The target is a Bacteroidota protein containing the putative catalytic core domain of the NTP pyrophosphohydrolase MazG: MEIKEILVRNYYATKRRGQITDKMKTLDFVLKIEEEFNELLSSTDNNSNDFDIKELADIVLVCFAMAKHNDKDLLKVMEEKMLFNEKRPD

The starting design is an 83-residue minibinder: SSASSSLVERFLRALRDIVAAMARQGPSRELSSEFYRIAREFLRALDDDPGLTEEEKEEAARRLRRLSSEVTRLFLAHKFANQ

This is the structural model for those sequences.
Amino acid sequence: MEIKEILVRNYYATKRRGQITDKMKTLDFVLKIEEEFNELLSSTDNNSNDFDIKELADIVLVCFAMAKHNDKDLLKVMEEKMLFNEKRPD
Amino acid sequence: SSASSSLVERFLRALRDIVAAMARQGPSRELSSEFYRIAREFLRALDDDPGLTEEEKEEAARRLRRLSSEVTRLFLAHKFANQ
Repeated sequence: MEIKEILVRNYYATKRRGQITDKMKTLDFVLKIEEEFNELLSSTDNNSNDFDIKELADIVLVCFAMAKHNDKDLLKVMEEKMLFNEKRPD
Repeated sequence: SSASSSLVERFLRALRDIVAAMARQGPSRELSSEFYRIAREFLRALDDDPGLTEEEKEEAARRLRRLSSEVTRLFLAHKFANQ
């Protein structure tokens, strides 16, 4: 499944469930990212160098939803940053 | 307005009470979920209140951000206390 399909399908599924509404703004999404970050943090274990991949997925999906909700093309910007990073000295 | 200010203070008090509970008994998924639910309700109430200026809404949002930052600090503190 393509990343763009995941981004689009998750956004509309989440919106259909009422977890995203047209009234939500940037700060709403930032708070959701913060909430998921705290869950990821709780899942980490420095001794085993492990974490819960489901919590990381939640963060990524919220980031995708934030971008989609605000009509920003996150995947295009990610590609641009990747190309820049491939060329940077050091 | 006095009614708008009272509503803002009631929301922030509820959020502060949850942070205090986290400090006493440790952060948990249940307390975190309640904090962020109330925080989202607060944001909607700020947006919908015609008695608040933009400056007042921004200040209220800054106060919320300070509380949510404290939630993250408590998760960090709890993690290191258990390692």

The site is a largely helical, acidic stretch of the target. Its Asp28, Glu34, Glu35, Glu39 and Glu55 lie among hydrophobic Leu27, Leu31, Phe37 and Leu41 and polar Asn38 and Ser42. Loops on either side carry Lys23 and Lys25, and Thr44 and Asn46. The binder meets this surface with its second and third helices.

All structures and outcomes here are model predictions, not experimental results. Mutations are always in the binder, and each variant is built on and compared with the baseline, the best design so far.

Do Leu43His, Arg44Lys and Phe75Ser together undermine what the starting design does well?

Prediction: Yes, severely. In the baseline, Leu43 and Arg44 of helix 2 cover target Leu27 and Asp28, the arginine through a salt bridge to Asp28, while Phe75 of helix 3 rests against target Asn38. The variant cannot be placed reliably on the target. Making hydrophobic positions polar on both helices may be responsible, but no single mutation can be blamed.

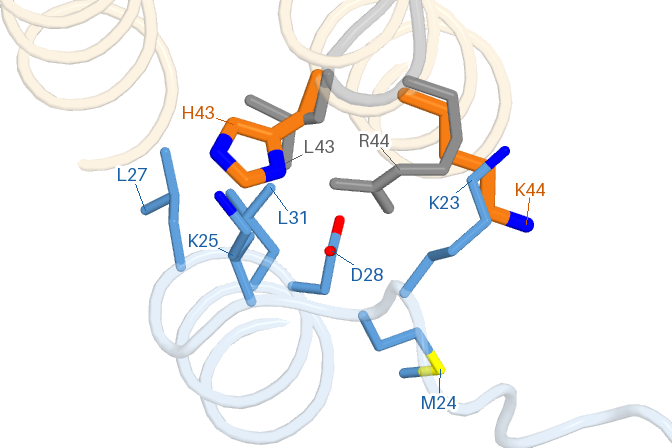
Leu43His and Arg44Lys near target Lys23, Leu27 and Asp28, with old side chains gray, new ones orange and target residues blue. Here and below, any dashes link polar atoms that lie close in one sampled model; the description keeps to bonds found in a majority of the models.

How does Leu76Ile alter the interaction between binder and target?

Prediction: It leaves the interaction essentially unaltered, and the baseline stays. Either side chain at this helix 3 position lies against target Leu41, which suggests that this hydrophobic contact tolerates a change in branching.

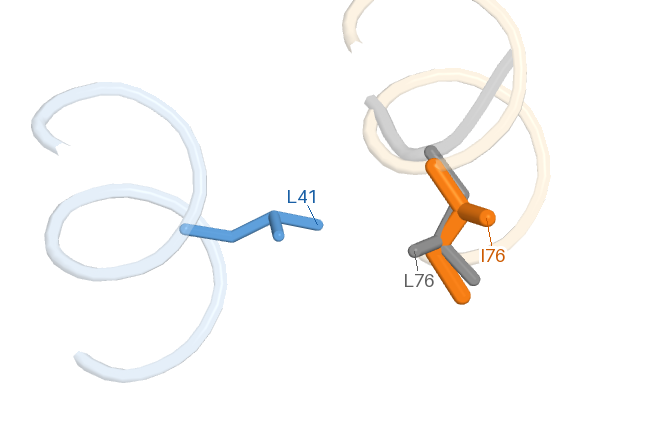
Leu76Ile beside target Leu41.

Would Asp47Gly be expected to mature affinity?

Prediction: No, modelled affinity erodes. Asp47, on helix 2, lies against target Lys25 and forms a salt bridge with it, whereas glycine makes no lasting contact. A new hydrogen bond from binder Lys79 to target Thr44 does not make up the difference. The lost charge pair is a likely cause, although glycine also tends to destabilize helices.

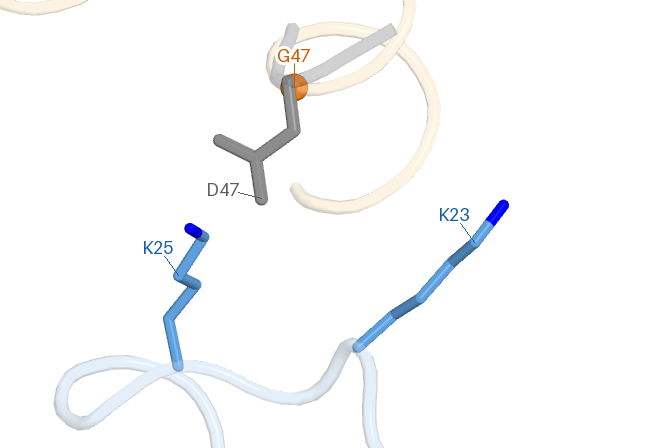
Asp47Gly with target Lys23 and Lys25.

Compare the variant carrying Tyr36Leu, Leu43Phe and Arg65Gln with the baseline: which is expected to bind more tightly?

Prediction: The baseline, by a wide margin. Its Tyr36, on helix 2, nestles among target Leu31, Glu34 and Glu35 and hydrogen-bonds to Glu34 and Asn38. Leu43 meets target Leu27 and Asp28, and Arg65 of helix 3 pairs with Glu34. The mutations remove a hydroxyl, add bulk and drop a charge all at once, and with no dependable model of the complex their effects cannot be separated.

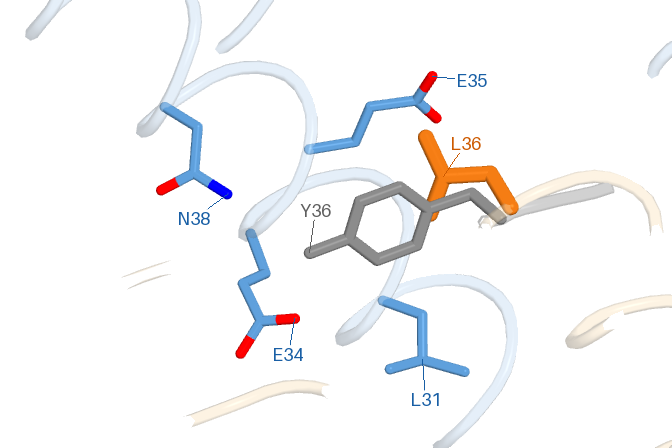
Tyr36Leu, with the variant laid onto the earlier design's pose, among target Leu31, Glu34, Glu35 and Asn38.

Is the design a worse binder after Asp47Ala?

Prediction: Yes, it is expected to bind worse. As with glycine, the salt bridge to target Lys25 disappears and binder Lys79 gains a hydrogen bond to target Thr44. Alanine suits helices well, so the missing charge pair explains both results better than helix destabilization does.

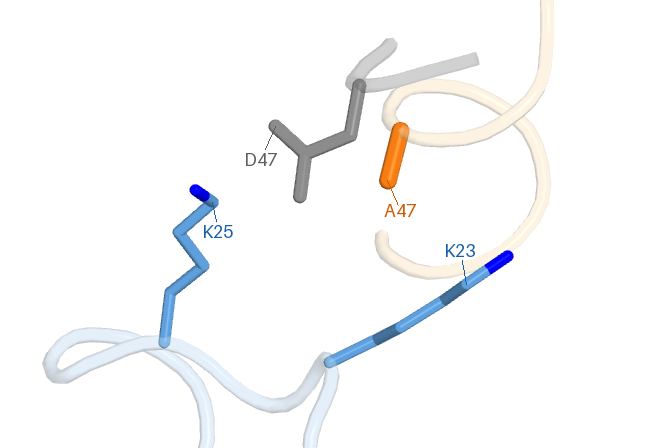
Asp47Ala with target Lys23 and Lys25.

Do Leu31Ala, Ser32Asn and Ala61Glu undermine what the baseline already does well?

Prediction: No, they build on it, and all three enter the baseline. On helix 2, Ser32 only grazes target Glu35 and Glu39, but the longer Asn32 hydrogen-bonds to the Glu35 backbone and to Asn38 and Glu39. On helix 3, Glu61 settles against target Leu27, which alanine hardly reaches. Binder position 31 has no persistent contact before or after.

Elsewhere, binder Lys79 gains a hydrogen bond to target Thr44 but stops packing against Ser42. Binder Tyr36 loses its hydrogen bond to target Asn38, and Asp47 keeps only its salt bridge to target Lys25. An amide that both donates and accepts hydrogen bonds suits this polar patch, but the credit belongs to the set.

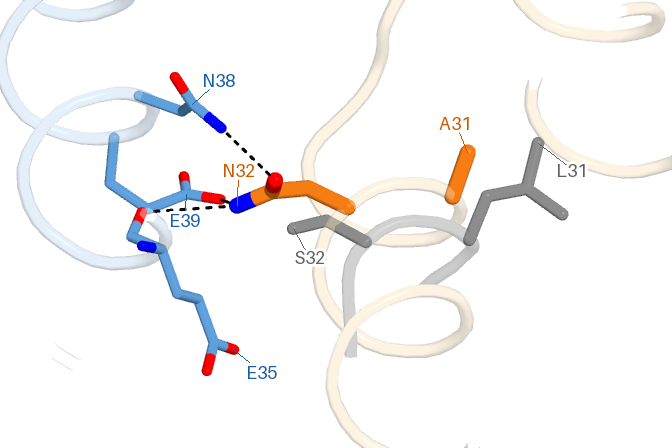
Ser32Asn and Leu31Ala with target Glu35, Asn38 and Glu39.

What does Ala77Glu do to the interaction with the target?

Prediction: It makes little difference and is not kept. Neither residue at this helix 3 position engages the target, so the added charge is probably too remote to matter.

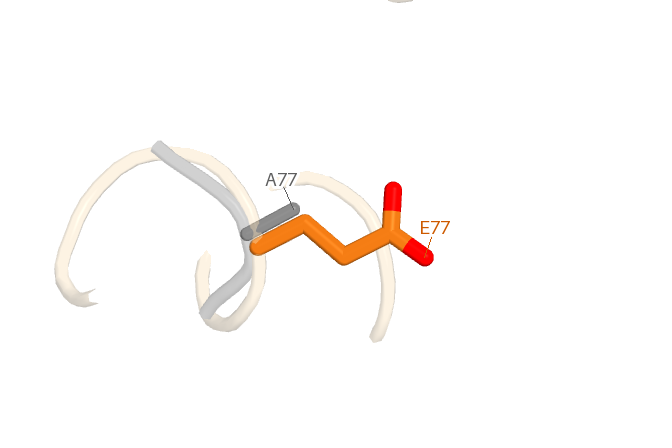
Ala77Glu, with no target residue close enough to be drawn.

Would Ala39Met, Glu61Ile and Arg65Glu together count as affinity-maturing?

Prediction: No, computed affinity falls. Met39, on helix 2, rests on target Leu31, which alanine only brushes. However, Ile61 gives up the contact with target Leu27, and Glu65 loses the arginine's hold on Leu27 and Glu34. The salt bridge from binder Arg44 to target Asp28 also goes. Reversing a charge near Glu34 could be unfavorable, though this variant does not isolate that effect.

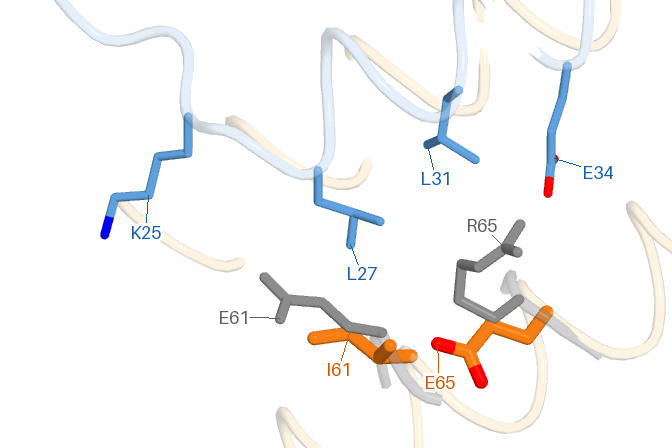
Arg65Glu and Glu61Ile with target Lys25, Leu27, Leu31 and Glu34.

Which is expected to bind more tightly, the Ser33Arg variant or the baseline?

Prediction: Neither; they look equivalent, so serine stays. Both residues at this helix 2 position merely skim target Glu35. The arginine forms no salt bridge, suggesting that a positive charge is not useful simply because it is near an acidic surface.

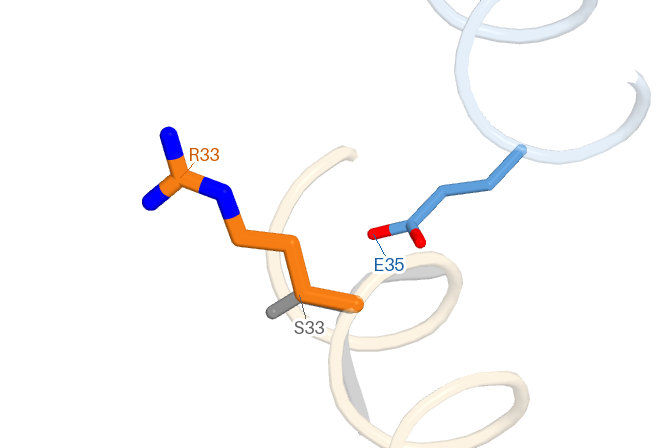
Ser33Arg beside target Glu35.

Does the design bind worse than the baseline after Tyr36Trp, Asp47Gln and Phe75Ile?

Prediction: Yes, predicted binding is far worse. The mutations remove the hydroxyl that bonds to target Glu34, the charge that pairs with target Lys25, and the ring that covers target Asn38 and Ser42. No trustworthy bound arrangement emerges, so the new side chains' contacts are unknown.

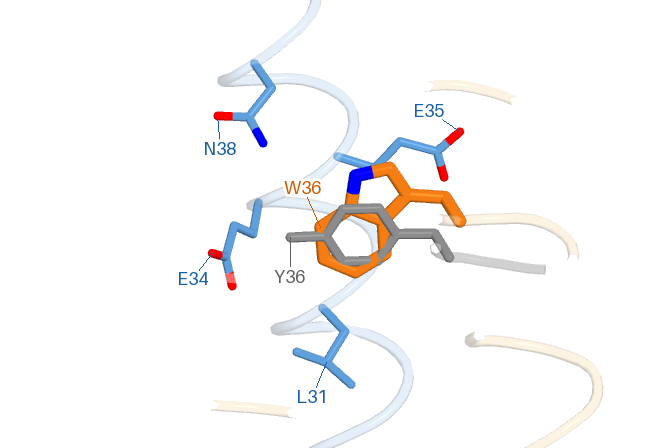
Tyr36Trp, one of this variant's mutations, with target Leu31, Glu34, Glu35 and Asn38.

Does Tyr36Trp alone undermine the baseline?

Prediction: Yes, greatly. Tryptophan still lies against target Leu31, Glu34 and Glu35 but lacks the tyrosine's hydrogen bond to Glu34. Nearby, binder Asn32 loses its bonds to target Asn38 and the Glu35 backbone. New contacts from binder Leu64 to target Leu31 and from binder Thr72 to target Glu34 do not compensate. The larger ring seems to preserve packing while disturbing the polar network.

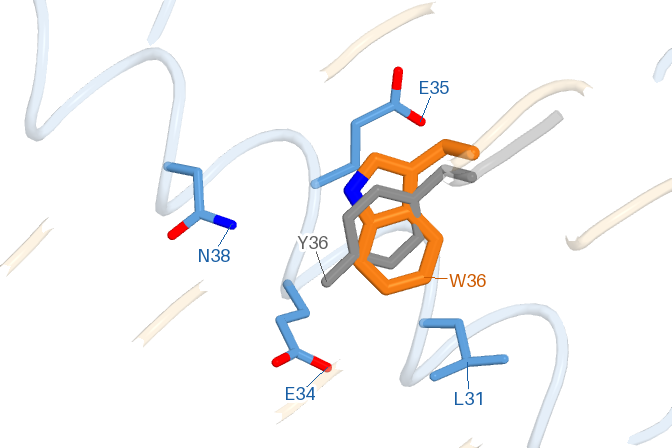
Tyr36Trp among target Leu31, Glu34, Glu35 and Asn38.

How does Arg40Ala change the interaction?

Prediction: The interaction is enhanced, and Ala40 joins the baseline. Arg40, on helix 2, forms a salt bridge with target Glu35 but also sits close to the positive charge of target Lys32. Alanine engages neither, and binder Asp47 regains its packing against target Lys25. Relief of the repulsion plausibly outweighs the lost salt bridge, so a charge is best judged against all its neighbors.

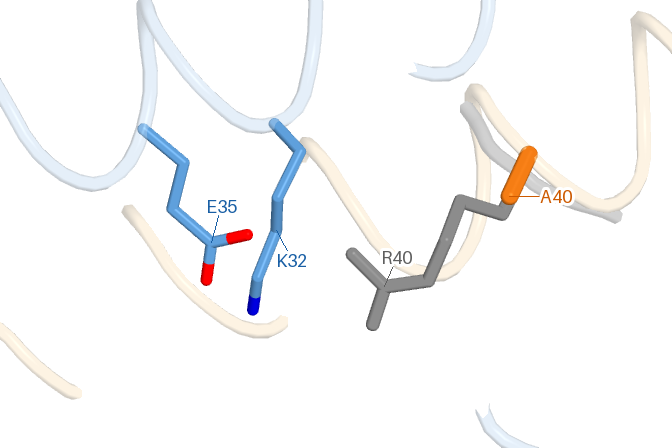
Arg40Ala with target Lys32 and Glu35.

Would Arg65Val be considered an affinity-maturing mutation?

Prediction: Yes, predicted affinity rises, and Val65 is carried forward. The arginine's salt bridge to target Glu34 gives way to a glancing contact with target Leu27. Binder Tyr36 recovers its hydrogen bond to target Asn38, while binder Leu43 and Asp47 stop packing against target Leu31 and Lys25, respectively. A compact, neutral residue may let the tyrosine settle better, but the contacts do not clearly explain the gain.

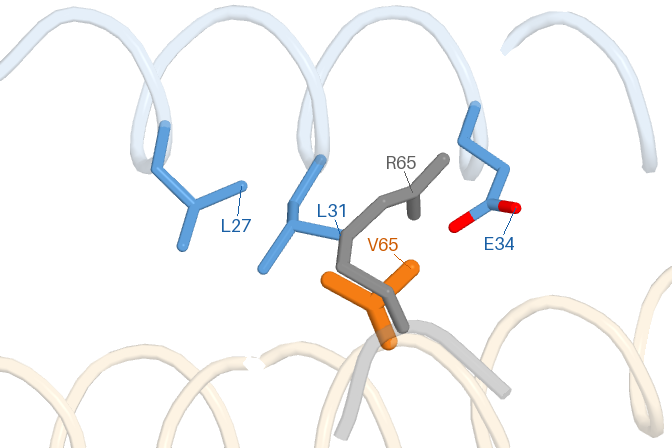
Arg65Val with target Leu27, Leu31 and Glu34.

Compare the Tyr36Arg variant with the baseline: which is modelled as the tighter binder?

Prediction: The baseline, by far. Arginine lies along target Leu31 and Glu35 and bonds to the Leu31 backbone, but forms no salt bridge and loses the tyrosine's hydrogen bonds to Glu34 and Asn38. As with tryptophan, binder Asn32 lets go of target Asn38 while Thr72 picks up target Glu34. The fit of the tyrosine ring and hydroxyl appears to matter more here than complementary charge.

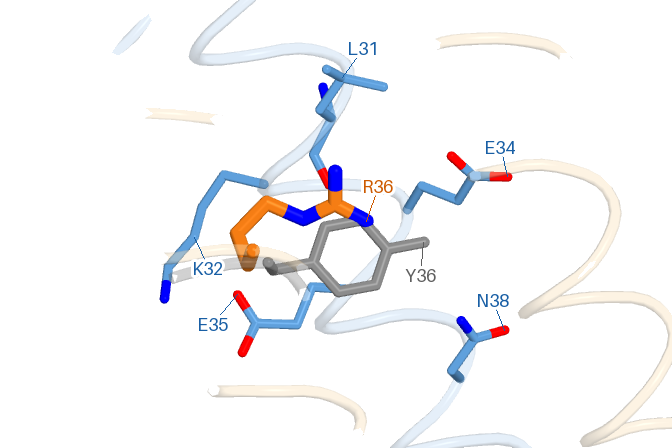
Tyr36Arg among target Leu31, Lys32, Glu34, Glu35 and Asn38.

Is the design a poorer binder after Ser68Asp?

Prediction: Yes, it is expected to bind much worse. Ser68, on helix 3, hydrogen-bonds to target Glu34. Aspartate touches target Leu31 but replaces that bond with a negative charge beside Glu34, and binder Tyr36 loses its own bond to the glutamate. Repulsion between the carboxylates probably contributes.

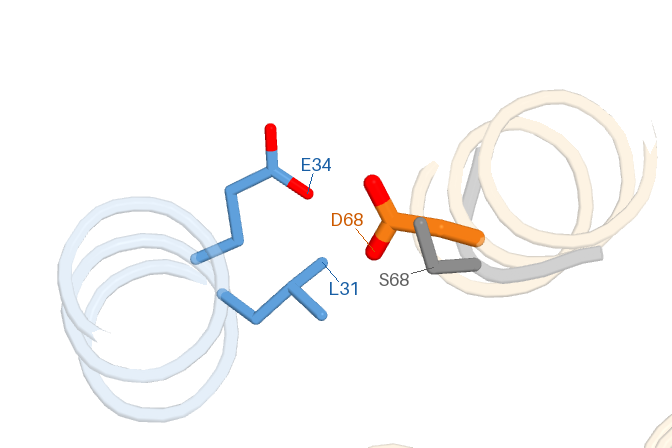
Ser68Asp with target Leu31 and Glu34.

Does Ser68Asn undermine what the baseline does well?

Prediction: Yes, badly. Asparagine is neutral, keeps a hydrogen bond to target Glu34 and adds contact with target Leu31. Yet binder Tyr36 again loses its bond to Glu34, Thr72 loses its bond to target Asn38, and Phe75 leaves target Ser42. Charge alone therefore cannot explain both results at position 68. More likely, a larger side chain crowds the meeting of the tyrosine and the glutamate.

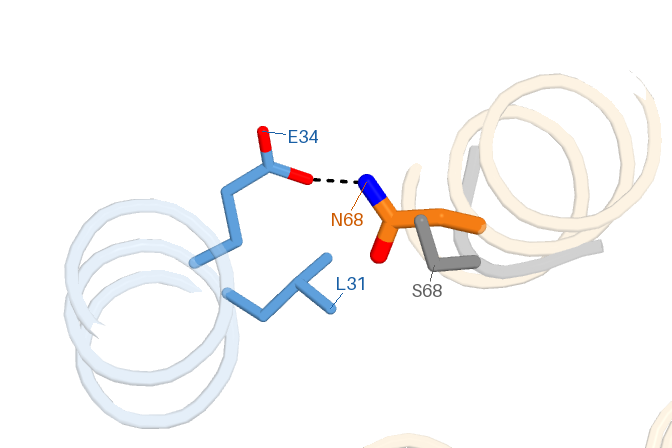
Ser68Asn with target Leu31 and Glu34.

What effect does Lys79Tyr have on the interaction?

Prediction: The interaction is about the same, and lysine stays. Near the end of helix 3, Lys79 rests on target Leu41 and hydrogen-bonds to its backbone and to the backbone and side chain of Thr44. Tyrosine instead lies against target Thr44 and Asn46 and bonds to Asn46, apparently an even trade.

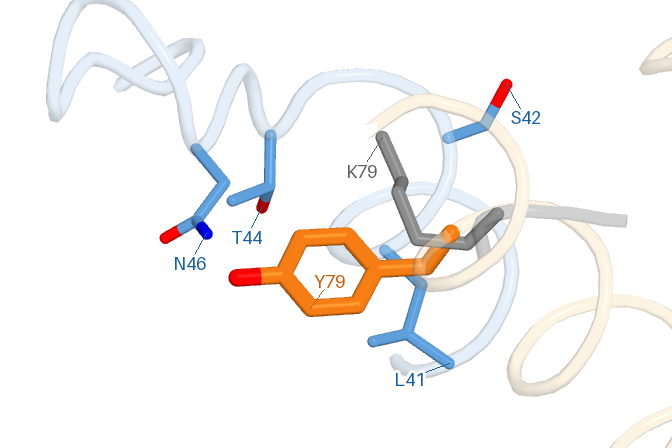
Lys79Tyr with target Leu41, Ser42, Thr44 and Asn46.

Would Asn32Phe, Glu61Asp and Val71Leu together be expected to mature affinity?

Prediction: No, modelled affinity drops sharply. Phenylalanine cannot reproduce the hydrogen bonds of Asn32 to target Glu35, Asn38 and Glu39. Aspartate shortens the side chain that reaches target Leu27, and leucine enlarges a helix 3 residue at the fringe of target Asn38. The variant finds no convincing placement, so each mutation's share remains uncertain.

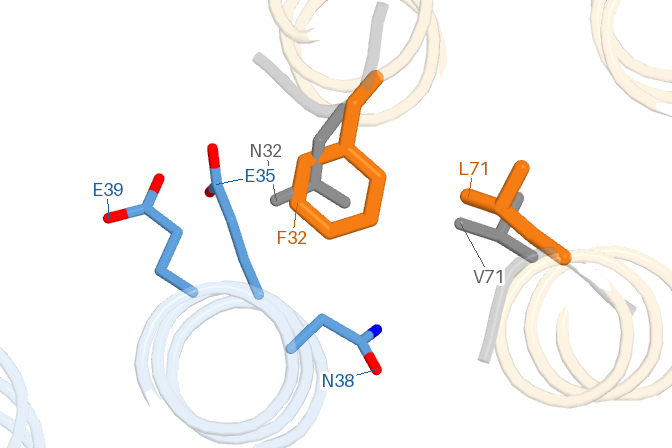
Asn32Phe and Val71Leu with target Glu35, Asn38 and Glu39.

Between the Lys79Gln variant and the baseline, which is expected to bind more tightly?

Prediction: Neither stands out, and the baseline is retained. Glutamine keeps the hydrogen bonds to target Thr44 but loses contact with Leu41, while binder Gln83 gains packing and a hydrogen bond with target Asn46. Together with the tyrosine result, this suggests an adaptable edge of the interface.

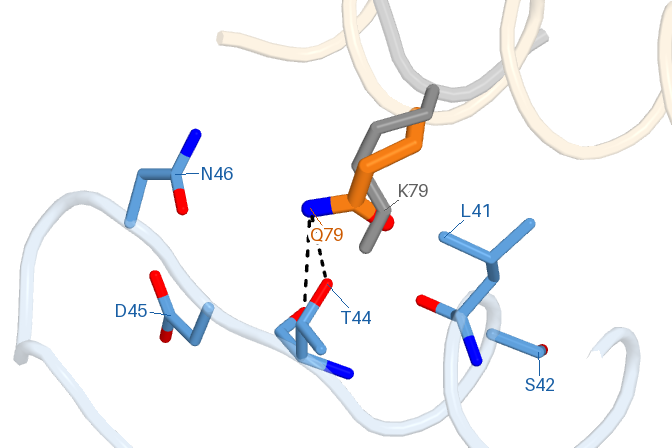
Lys79Gln with target Leu41, Ser42, Thr44, Asp45 and Asn46.

The best design overall carries Leu31Ala, Ser32Asn, Arg40Ala, Ala61Glu and Arg65Val. It is predicted to be far better than the start, and its interface is modelled with confidence.

Its sequence is: SSASSSLVERFLRALRDIVAAMARQGPSREANSEFYRIAAEFLRALDDDPGLTEEEKEEAERRLVRLSSEVTRLFLAHKFANQ

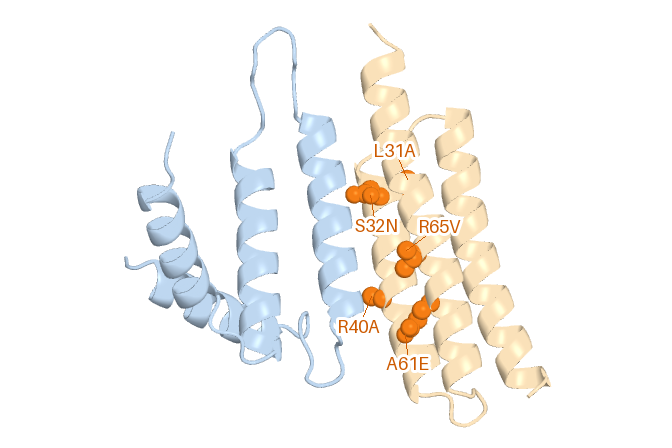
The whole final complex, with the target pale blue, the binder pale orange and side chains that differ from the start as orange spheres.

The predictions favor a closely fitted polar center around target Glu34 and Asn38. There the binder does best with tyrosine at position 36 and a small serine at 68: every single mutation of either loses the hydrogen bond between position 36 and Glu34 and fares far worse. Binder Asn32 and Thr72 extend this network, although neither is tested alone.

Around the center, the predictions favor aspartate at binder position 47, opposite target Lys25. The final model also pairs binder Arg29 with target Glu39 and Glu55, Arg44 with target Asp28, and Asp48 with target Lys23. Binder Leu43, Glu61, Leu64, Phe75 and Leu76 supply packing from target Leu27 to Ser42. Position 76 also accepts isoleucine, and position 79 accepts tyrosine or glutamine, both able to hydrogen-bond to the target's loop.

At binder positions 40 and 65, the predictions prefer small, neutral alanine and valine to arginine, even at the cost of salt bridges. They argue against replacing Tyr36, enlarging Ser68, removing the charge of Asp47, placing a positive charge beside target Lys32, or assuming that an acidic site rewards every arginine.